The target is a DUF1579 domain-containing protein from an unclassified Sphingomonas.

Target sequence: MKPLLGRWEAEAVGPDGASTMQCTREFKPVLNGSYIQLSAVWVIGPNRQYEELALFGKGESGLIFHSYTSDGKRSNGVAASALDVDPHAIAFEADMPAGRARMVYWPAGDGAFFFAVESKTKKGWNRFMQHRYTPLPG

Starting minibinder sequence: MIFSKEKIEKILKKYDEAEEKAKEKGNSDVDDELREILKNLDDEERAVGIFLYLYGLIYKLFYYN

Predicted structure:
Amino acid sequence: MKPLLGRWEAEAVGPDGASTMQCTREFKPVLNGSYIQLSAVWVIGPNRQYEELALFGKGESGLIFHSYTSDGKRSNGVAASALDVDPHAIAFEADMPAGRARMVYWPAGDGAFFFAVESKTKKGWNRFMQHRYTPLPG
Amino acid sequence: MIFSKEKIEKILKKYDEAEEKAKEKGNSDVDDELREILKNLDDEERAVGIFLYLYGLIYKLFYYN
């Protein structure tokens, strides 16, 4: 996960196809370096935001994560391969009530990365979200 | 990706149904009811279901606030 460390910003189109969100993601070492914390904030307007807090750490068979969101949802998942996306992709999979999700990060050039969320299909993955994150000064 | 409002509202009705069933069973875990109600989705509906579980607050803030 070292390439993801730091603070990052994206401007993304909201679910209405027209409005924009200001999105940030921060990955930082916490708890004496035993975990990497993700803090994600998607701002829609004044006092209108979505938040996620997650911890990534070593599990029995590789990295695992636990995630909590500002609407009270929880998820957990495991590190996975996403070579179908990029040779340098960093990916995680989680089972959710509706099905299996994949979160994928890969280089976008110029020090940026893409972040995508996908749902498992019979033949592969259906991508329904993609953001381009650029570095924020630390 | 942008889902049609009609598809999102179809899946939201299933979320409401799961909440009602959890209440009827006296504090059932809503996620367990969701798994049952959502088990026969097609690929696009599954993507909507995952989107709403993770980011349903975003949708509501755009359309209901």

Every structure and binding effect described here is computed rather than measured.

## Mutant 1

Does Ile2Ala + Leu38Tyr + Tyr53Leu + Tyr63Ile make a better or a worse binder? Neither: predicted binding stays comparable, and the starting design remains the running best.

Binder Leu53 gives up tyrosine's contact with target Lys73 and its hydrogen bond to the Arg74 backbone, but keeps Met96 and Pro97 and adds Ala98. Binder Tyr38 keeps leucine's partners, while Ala2 and Ile63 draw away from target Gly17 and Asp16.

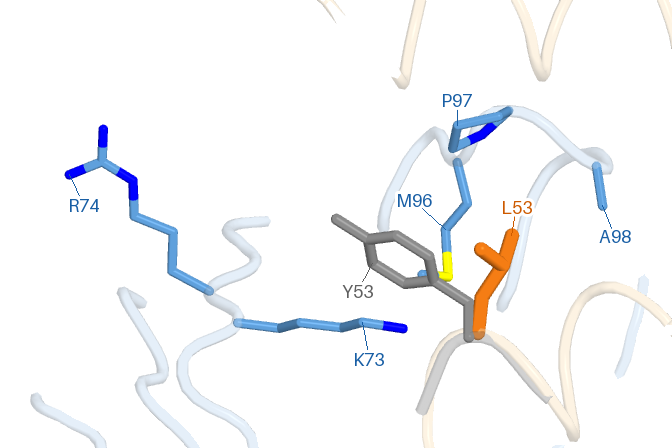
Tyr53Leu, with the old side chain gray, the new one orange, and target Lys73, Arg74, Met96, Pro97 and Ala98 blue. Throughout, dashed lines are the polar contacts of just the one model drawn; the text counts only contacts that most of the models share.

## Mutant 2

What happens to binding with Phe3Ile + Asp31Gln + Leu41Arg + Phe51Arg? It is predicted to fall sharply, and the changes are dropped.

This mutant cannot be placed reliably on the target, so only the old contacts offer clues. Binder Phe3 and Phe51 both rest against target Phe128, and Phe51 also meets Met129. A charged arginine probably suits that oily patch poorly, though the other changes may share the blame.

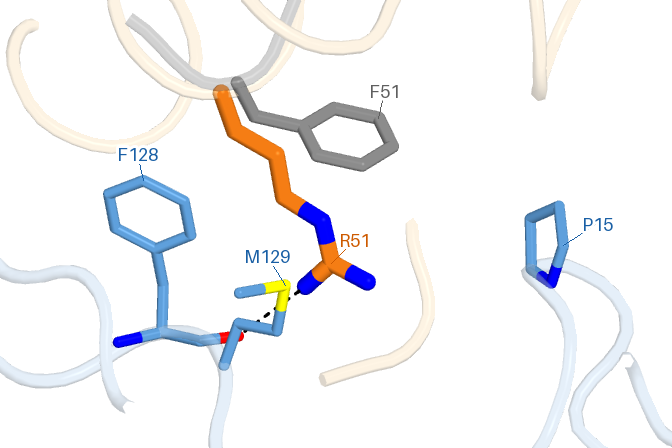
Phe51Arg beside target Pro15, Phe128 and Met129.

## Mutant 3

Is Phe3Leu + Arg46Lys + Ile50Val + Leu57Met affinity-enhancing, affinity-reducing or neutral? Affinity-reducing, by prediction, so the running best stands.

In the binder's third helix, Val50 is a carbon short of isoleucine and no longer reaches target Phe128, although it picks up Ala98. Binder Lys46 loses arginine's hydrogen bond to the target's Lys120 backbone. Either loss might outweigh the new contact between binder Met57 and target Tyr50.

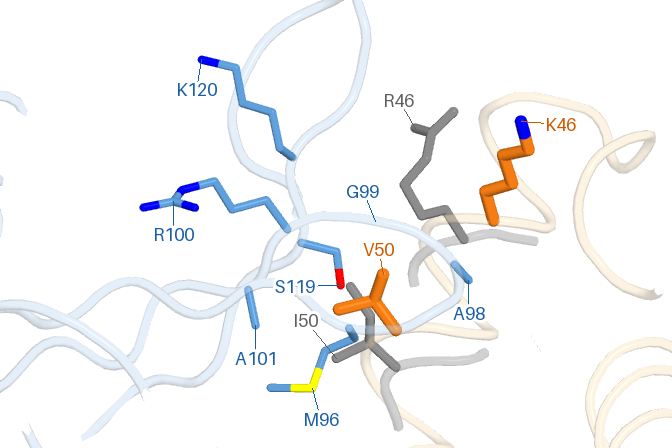
Ile50Val and Arg46Lys near target Met96, Ala98, Gly99, Ser119 and Lys120.

## Mutant 4

What would you predict for target engagement with Ile2Met + Leu34Ile + Arg35Asn + Leu54Ile? Weaker engagement is expected, and nothing carries forward.

The binder's second helix loosens around target Pro97: Asn35 only grazes it, and the unchanged Asp31 loses touch. Binder Ile54 preserves both the contact with target Met96 and the backbone hydrogen bond to target Tyr50, so the contacts show no obvious cost at that position.

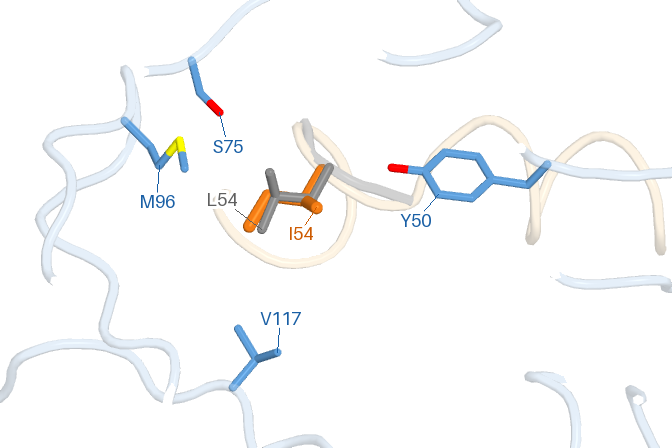
Leu54Ile among target Tyr50, Ser75, Met96 and Val117.

## Mutant 5

What does Asp43Glu + Glu44Leu + Ile50Gln do to affinity? It lowers predicted affinity greatly, and the mutant is set aside.

No dependable model of the complex emerges. In the running best, binder Ile50 nestles among target Met96, Gly99, Ala101, Ser119 and Phe128. Glutamine would bring an amide into this largely nonpolar hollow, plausibly leaving it short of hydrogen-bond partners, but its effect is not isolated.

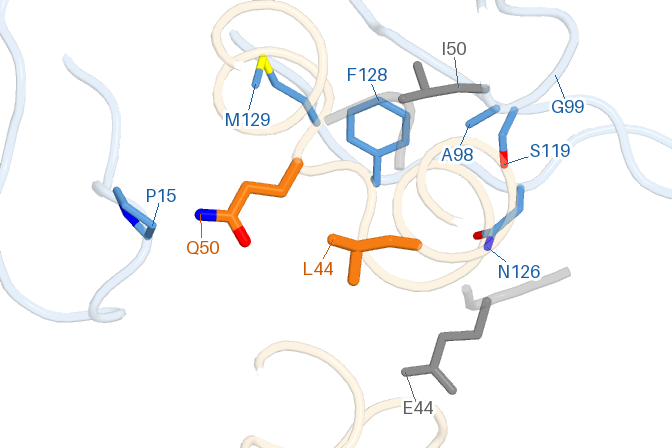
Ile50Gln and Glu44Leu laid onto the earlier design's pose, near target Gly99, Ser119, Asn126 and Phe128.

## Mutant 6

Would you judge Leu34Phe + Leu41Val + Ile50Ala + Leu61Ile a better or a worse binder? A far worse one in the prediction, so we keep the starting design.

Binder Ala50 reaches only target Ala98 and Gly99, probably leaving the hollow underfilled. Further along the helix, Ile61 still touches target Arg48 but loses the hydrogen bond to it, along with Ile44 and Gln49. Binder Phe34 also slips off target Pro97. New hydrogen bonds from binder Arg35 and Asp43 apparently cannot compensate.

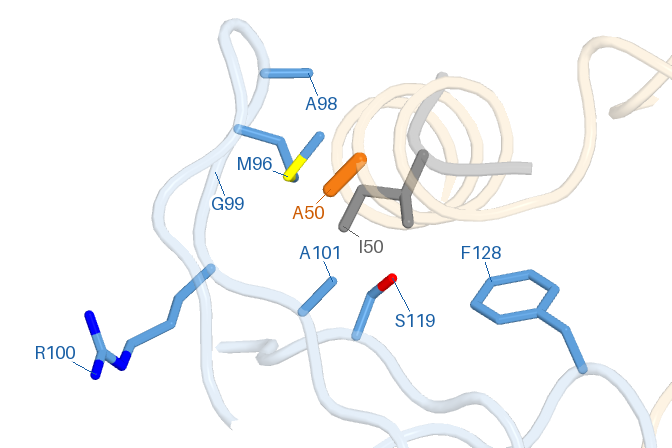
Ile50Ala with target Met96, Ala98, Gly99, Ala101, Ser119 and Phe128.

## Mutant 7

Where does binding go with Arg46Met + Gly49Met + Ile50Tyr + Tyr53Leu? Computed binding drops steeply, and the running best is unchanged.

Without a trustworthy bound structure, the cause is uncertain. A tyrosine ring may be too bulky for the space binder Ile50 fills, while Met49 adds bulk near target Ala98. Binder Met46 also cannot supply arginine's side-chain hydrogen bond to the target's Lys120 backbone.

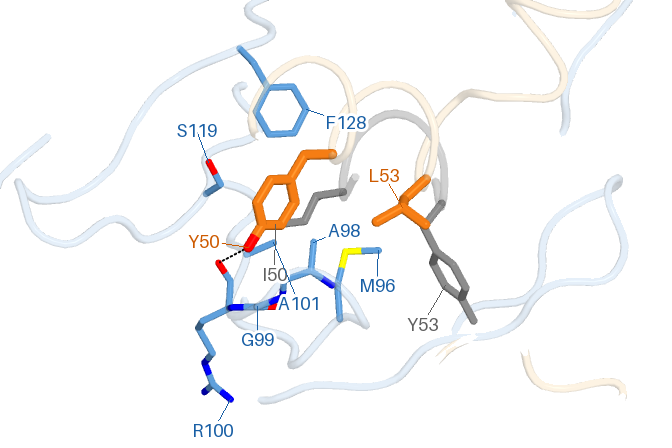
Ile50Tyr and Tyr53Leu near target Met96, Ala98, Gly99, Ser119 and Phe128.

## Mutant 8

How would you classify the effect of Asp31Gly + Leu34Asp + Ala47Lys + Tyr63Leu on affinity? It is modelled as affinity-reducing, and none of it is kept.

Binder Lys47 reaches target Asn126 and Phe128, which alanine only skims. However, Gly31 and Asp34 both abandon target Pro97, and Leu63 leaves target Asp16. Glycine tends to destabilize helices and aspartate is a poor partner for a proline ring, so the second helix may be where the cost arises.

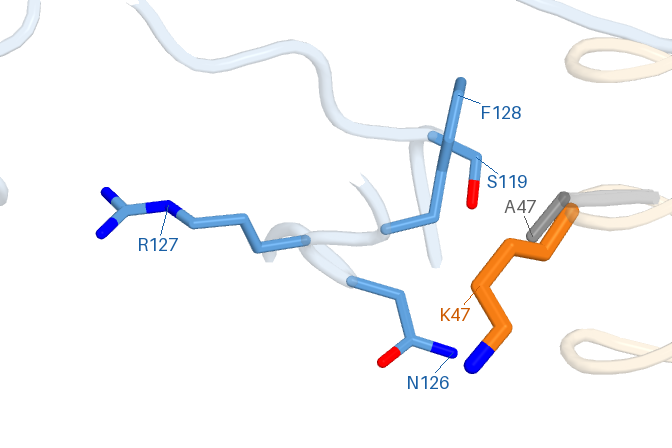
Ala47Lys beside target Ser119, Asn126, Arg127 and Phe128.

## Mutant 9

What follows for target engagement from Ile2Leu + Arg35Ile + Tyr55Gln + Leu57Val? Much weaker engagement is predicted, so these changes are discarded.

The mutant finds no convincing placement. In the running best, binder Tyr55 lies against target Trp42, Tyr50, Val117 and Met129, an aromatic and hydrophobic surface formed by strands. Glutamine probably cannot cover it as a ring does, and valine at position 57 may also weaken the binder's helix.

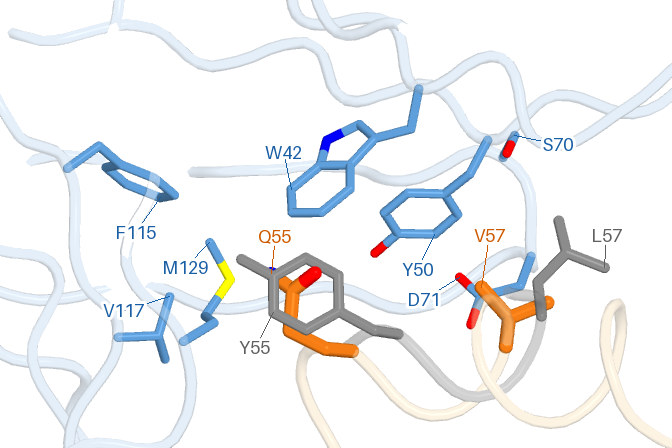
Tyr55Gln and Leu57Val with target Trp42, Tyr50, Asp71, Val117 and Met129.

## Mutant 10

Can you tell what Asp43Asn + Leu61Glu + Phe62Asn does to affinity? It lowers the computed affinity, and the starting design stays.

Binder Glu61 forms a salt bridge with target Arg48, and Asn62 makes a hydrogen bond to target Ser19. The price is the broad contact of binder Phe62 with target Gly14, Pro15, Asp16, Ser19, Met21 and Ile44. Polar bonds compete with water, which may be why they fail to repay the lost packing.

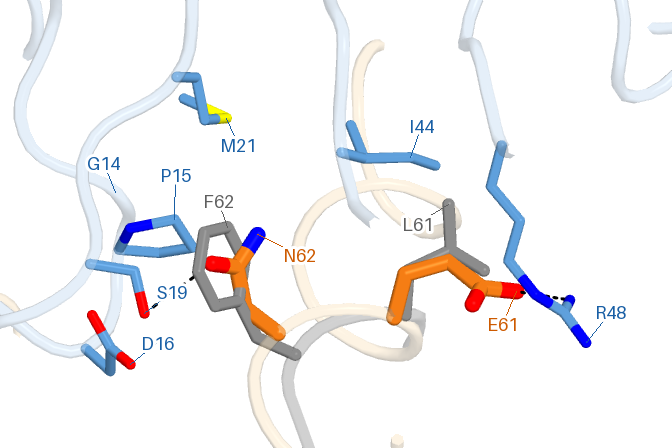
Phe62Asn and Leu61Glu near target Pro15, Ser19, Met21, Ile44 and Arg48.

## Mutant 11

Is the binder better or worse for Glu44Trp + Phe51Met + Tyr53Phe + Ile58Met? It is predicted to be far worse, and the running best holds.

Binder Met51 loses target Met129, Met58 loses target Pro15, and Phe53 trades a hydrogen bond with the target's Arg74 backbone for one with Lys73. Binder Trp44 remains on the fringe. These modest shifts do not readily explain so large a drop.

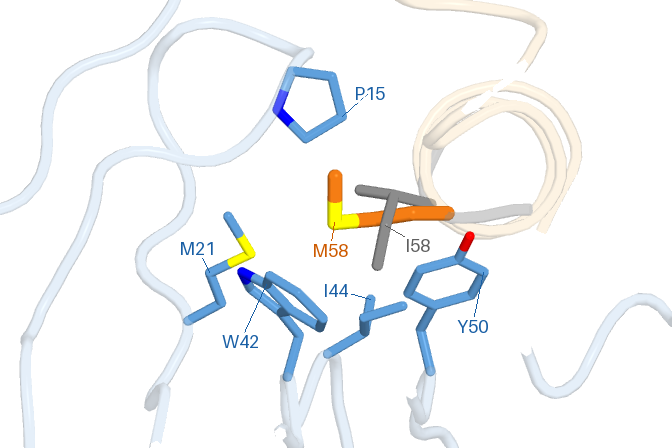
Ile58Met among target Pro15, Met21, Trp42, Ile44 and Tyr50.

## Mutant 12

What becomes of binding with Phe51Tyr + Tyr53Leu + Leu61Met? It is predicted to rise, and this mutant becomes the running best.

Binder Tyr51 keeps a ring against target Phe128 and Met129. Leu53 settles on target Met96, Pro97 and Ala98, while Met61 retains only target Ile44. Elsewhere, binder Ile50 gains target Ala98 and binder Leu57 gains target Tyr50. The helix may sit more snugly, but no single change earns the credit; recall that Tyr53Leu also appears in the neutral first mutant.

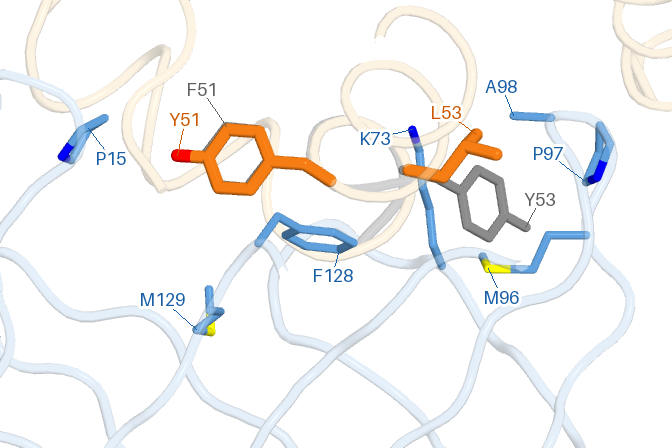
Tyr53Leu and Phe51Tyr with target Met96, Pro97, Ala98, Phe128 and Met129.

## Mutant 13

Should we call Met1Ser + Tyr15Ile + Arg46Lys + Tyr63Phe affinity-enhancing, affinity-reducing or neutral? The prediction is affinity-enhancing, and all these changes join the running best.

Binder Phe63 touches target Pro15 as well as Asp16, and Ile2 takes up contact with target Phe128 as position 1 lets go. Binder Arg35 gains a hydrogen bond to the target's Asp95 backbone. Lys46 forfeits the bond to target Lys120, which therefore looks dispensable here and shifts suspicion in mutant 3 toward the other changes.

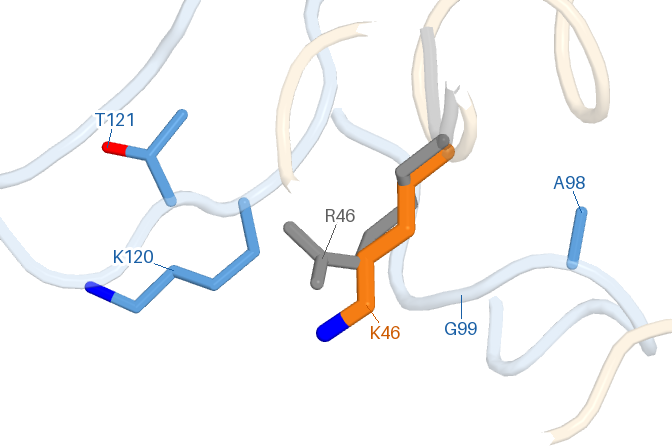
Arg46Lys near target Ala98, Gly99, Lys120 and Thr121.

## Mutant 14

What consequence do you expect from Lys46Arg + Leu53Tyr + Met61Leu + Phe62Ile? Modelled engagement weakens, so mutant 13 remains the running best.

Binder positions 46, 53 and 61 return to their starting residues and recover their original contacts. Ile62, the only novelty, loses target Gly14 and Met21. The phenyl ring may fit that corner better, although undoing earlier changes could also account for the decline.

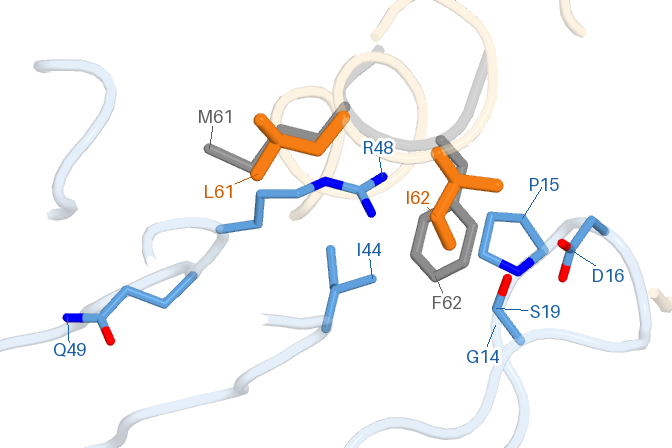
Phe62Ile and Met61Leu beside target Gly14, Pro15, Asp16, Ile44 and Arg48.

## Mutant 15

How does Leu53Tyr + Leu57Phe + Met61Leu + Tyr64Asn affect affinity? It is predicted to lower it, and the changes are left behind.

Binder Asn64 adds a hydrogen bond to target Arg48, and the larger Phe57 simply keeps target Tyr50 and Asp71. Binder Tyr53 exchanges target Ala98 for Lys73. As in mutant 14, binder Arg35 and Leu41 lose target Asp95 and Ala98, respectively, suggesting that the shared reversions at 53 and 61 unsettle this region.

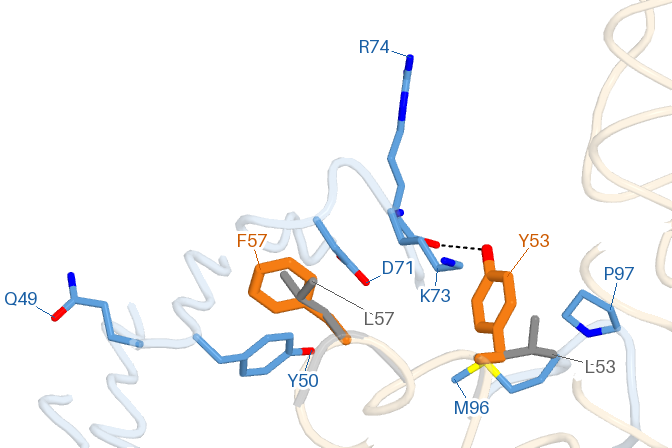
Leu53Tyr and Leu57Phe with target Tyr50, Asp71, Lys73, Met96 and Pro97.

## Mutant 16

Does Leu41Val + Lys46Leu + Tyr55Asn give a better or a worse binder? A far worse one is predicted, and the running best stays.

No credible bound arrangement appears. The changes shorten binder Leu41, which touches target Ala98, and remove the Tyr55 ring from target Trp42, Tyr50, Val117 and Met129. The parallel with mutant 9 suggests that a polar amide cannot replace this ring, though neither mutant tests that alone.

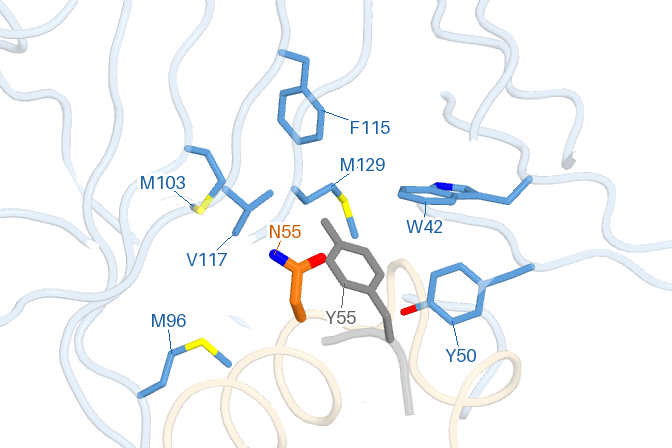
Tyr55Asn laid onto the earlier design's pose, among target Trp42, Tyr50, Val117 and Met129.

## What the target wants

The best design overall is mutant 13, predicted to bind far better than the start, with a confidently modelled interface. It carries Met1Ser + Tyr15Ile + Arg46Lys + Phe51Tyr + Tyr53Leu + Leu61Met + Tyr63Phe.

Final sequence: SIFSKEKIEKILKKIDEAEEKAKEKGNSDVDDELREILKNLDDEEKAVGIYLLLYGLIYKMFFYN

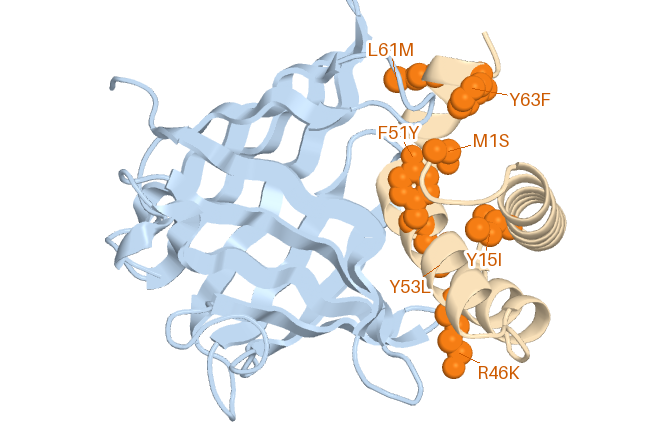
The final complex, with the target pale blue, the binder pale orange and side chains that differ from the start as orange spheres.

The predictions favor a binder whose third helix lays a hydrophobic face across the target's strands. At its center are isoleucine at 50, sized for the hollow between target Met96 and Phe128, an aromatic ring at 51 against target Phe128 and Met129, and tyrosine at 55 by target Trp42. Binder Leu54, Leu57 and Ile58 complete that face around target Tyr50.

At the edges, they favor phenylalanines at binder positions 62 and 63 against the target's Pro15 loop, and methionine at 61 by target Ile44. Binder Leu34, Arg35, Leu38 and Leu53 gather around target Pro97.

Because the changes come in groups, each preference is an inference. Still, the predictions argue against smaller, bulkier or polar residues at binder position 50, charge at 34 or 51, amides at 55, and giving up the ring at 62, even in exchange for a hydrogen bond.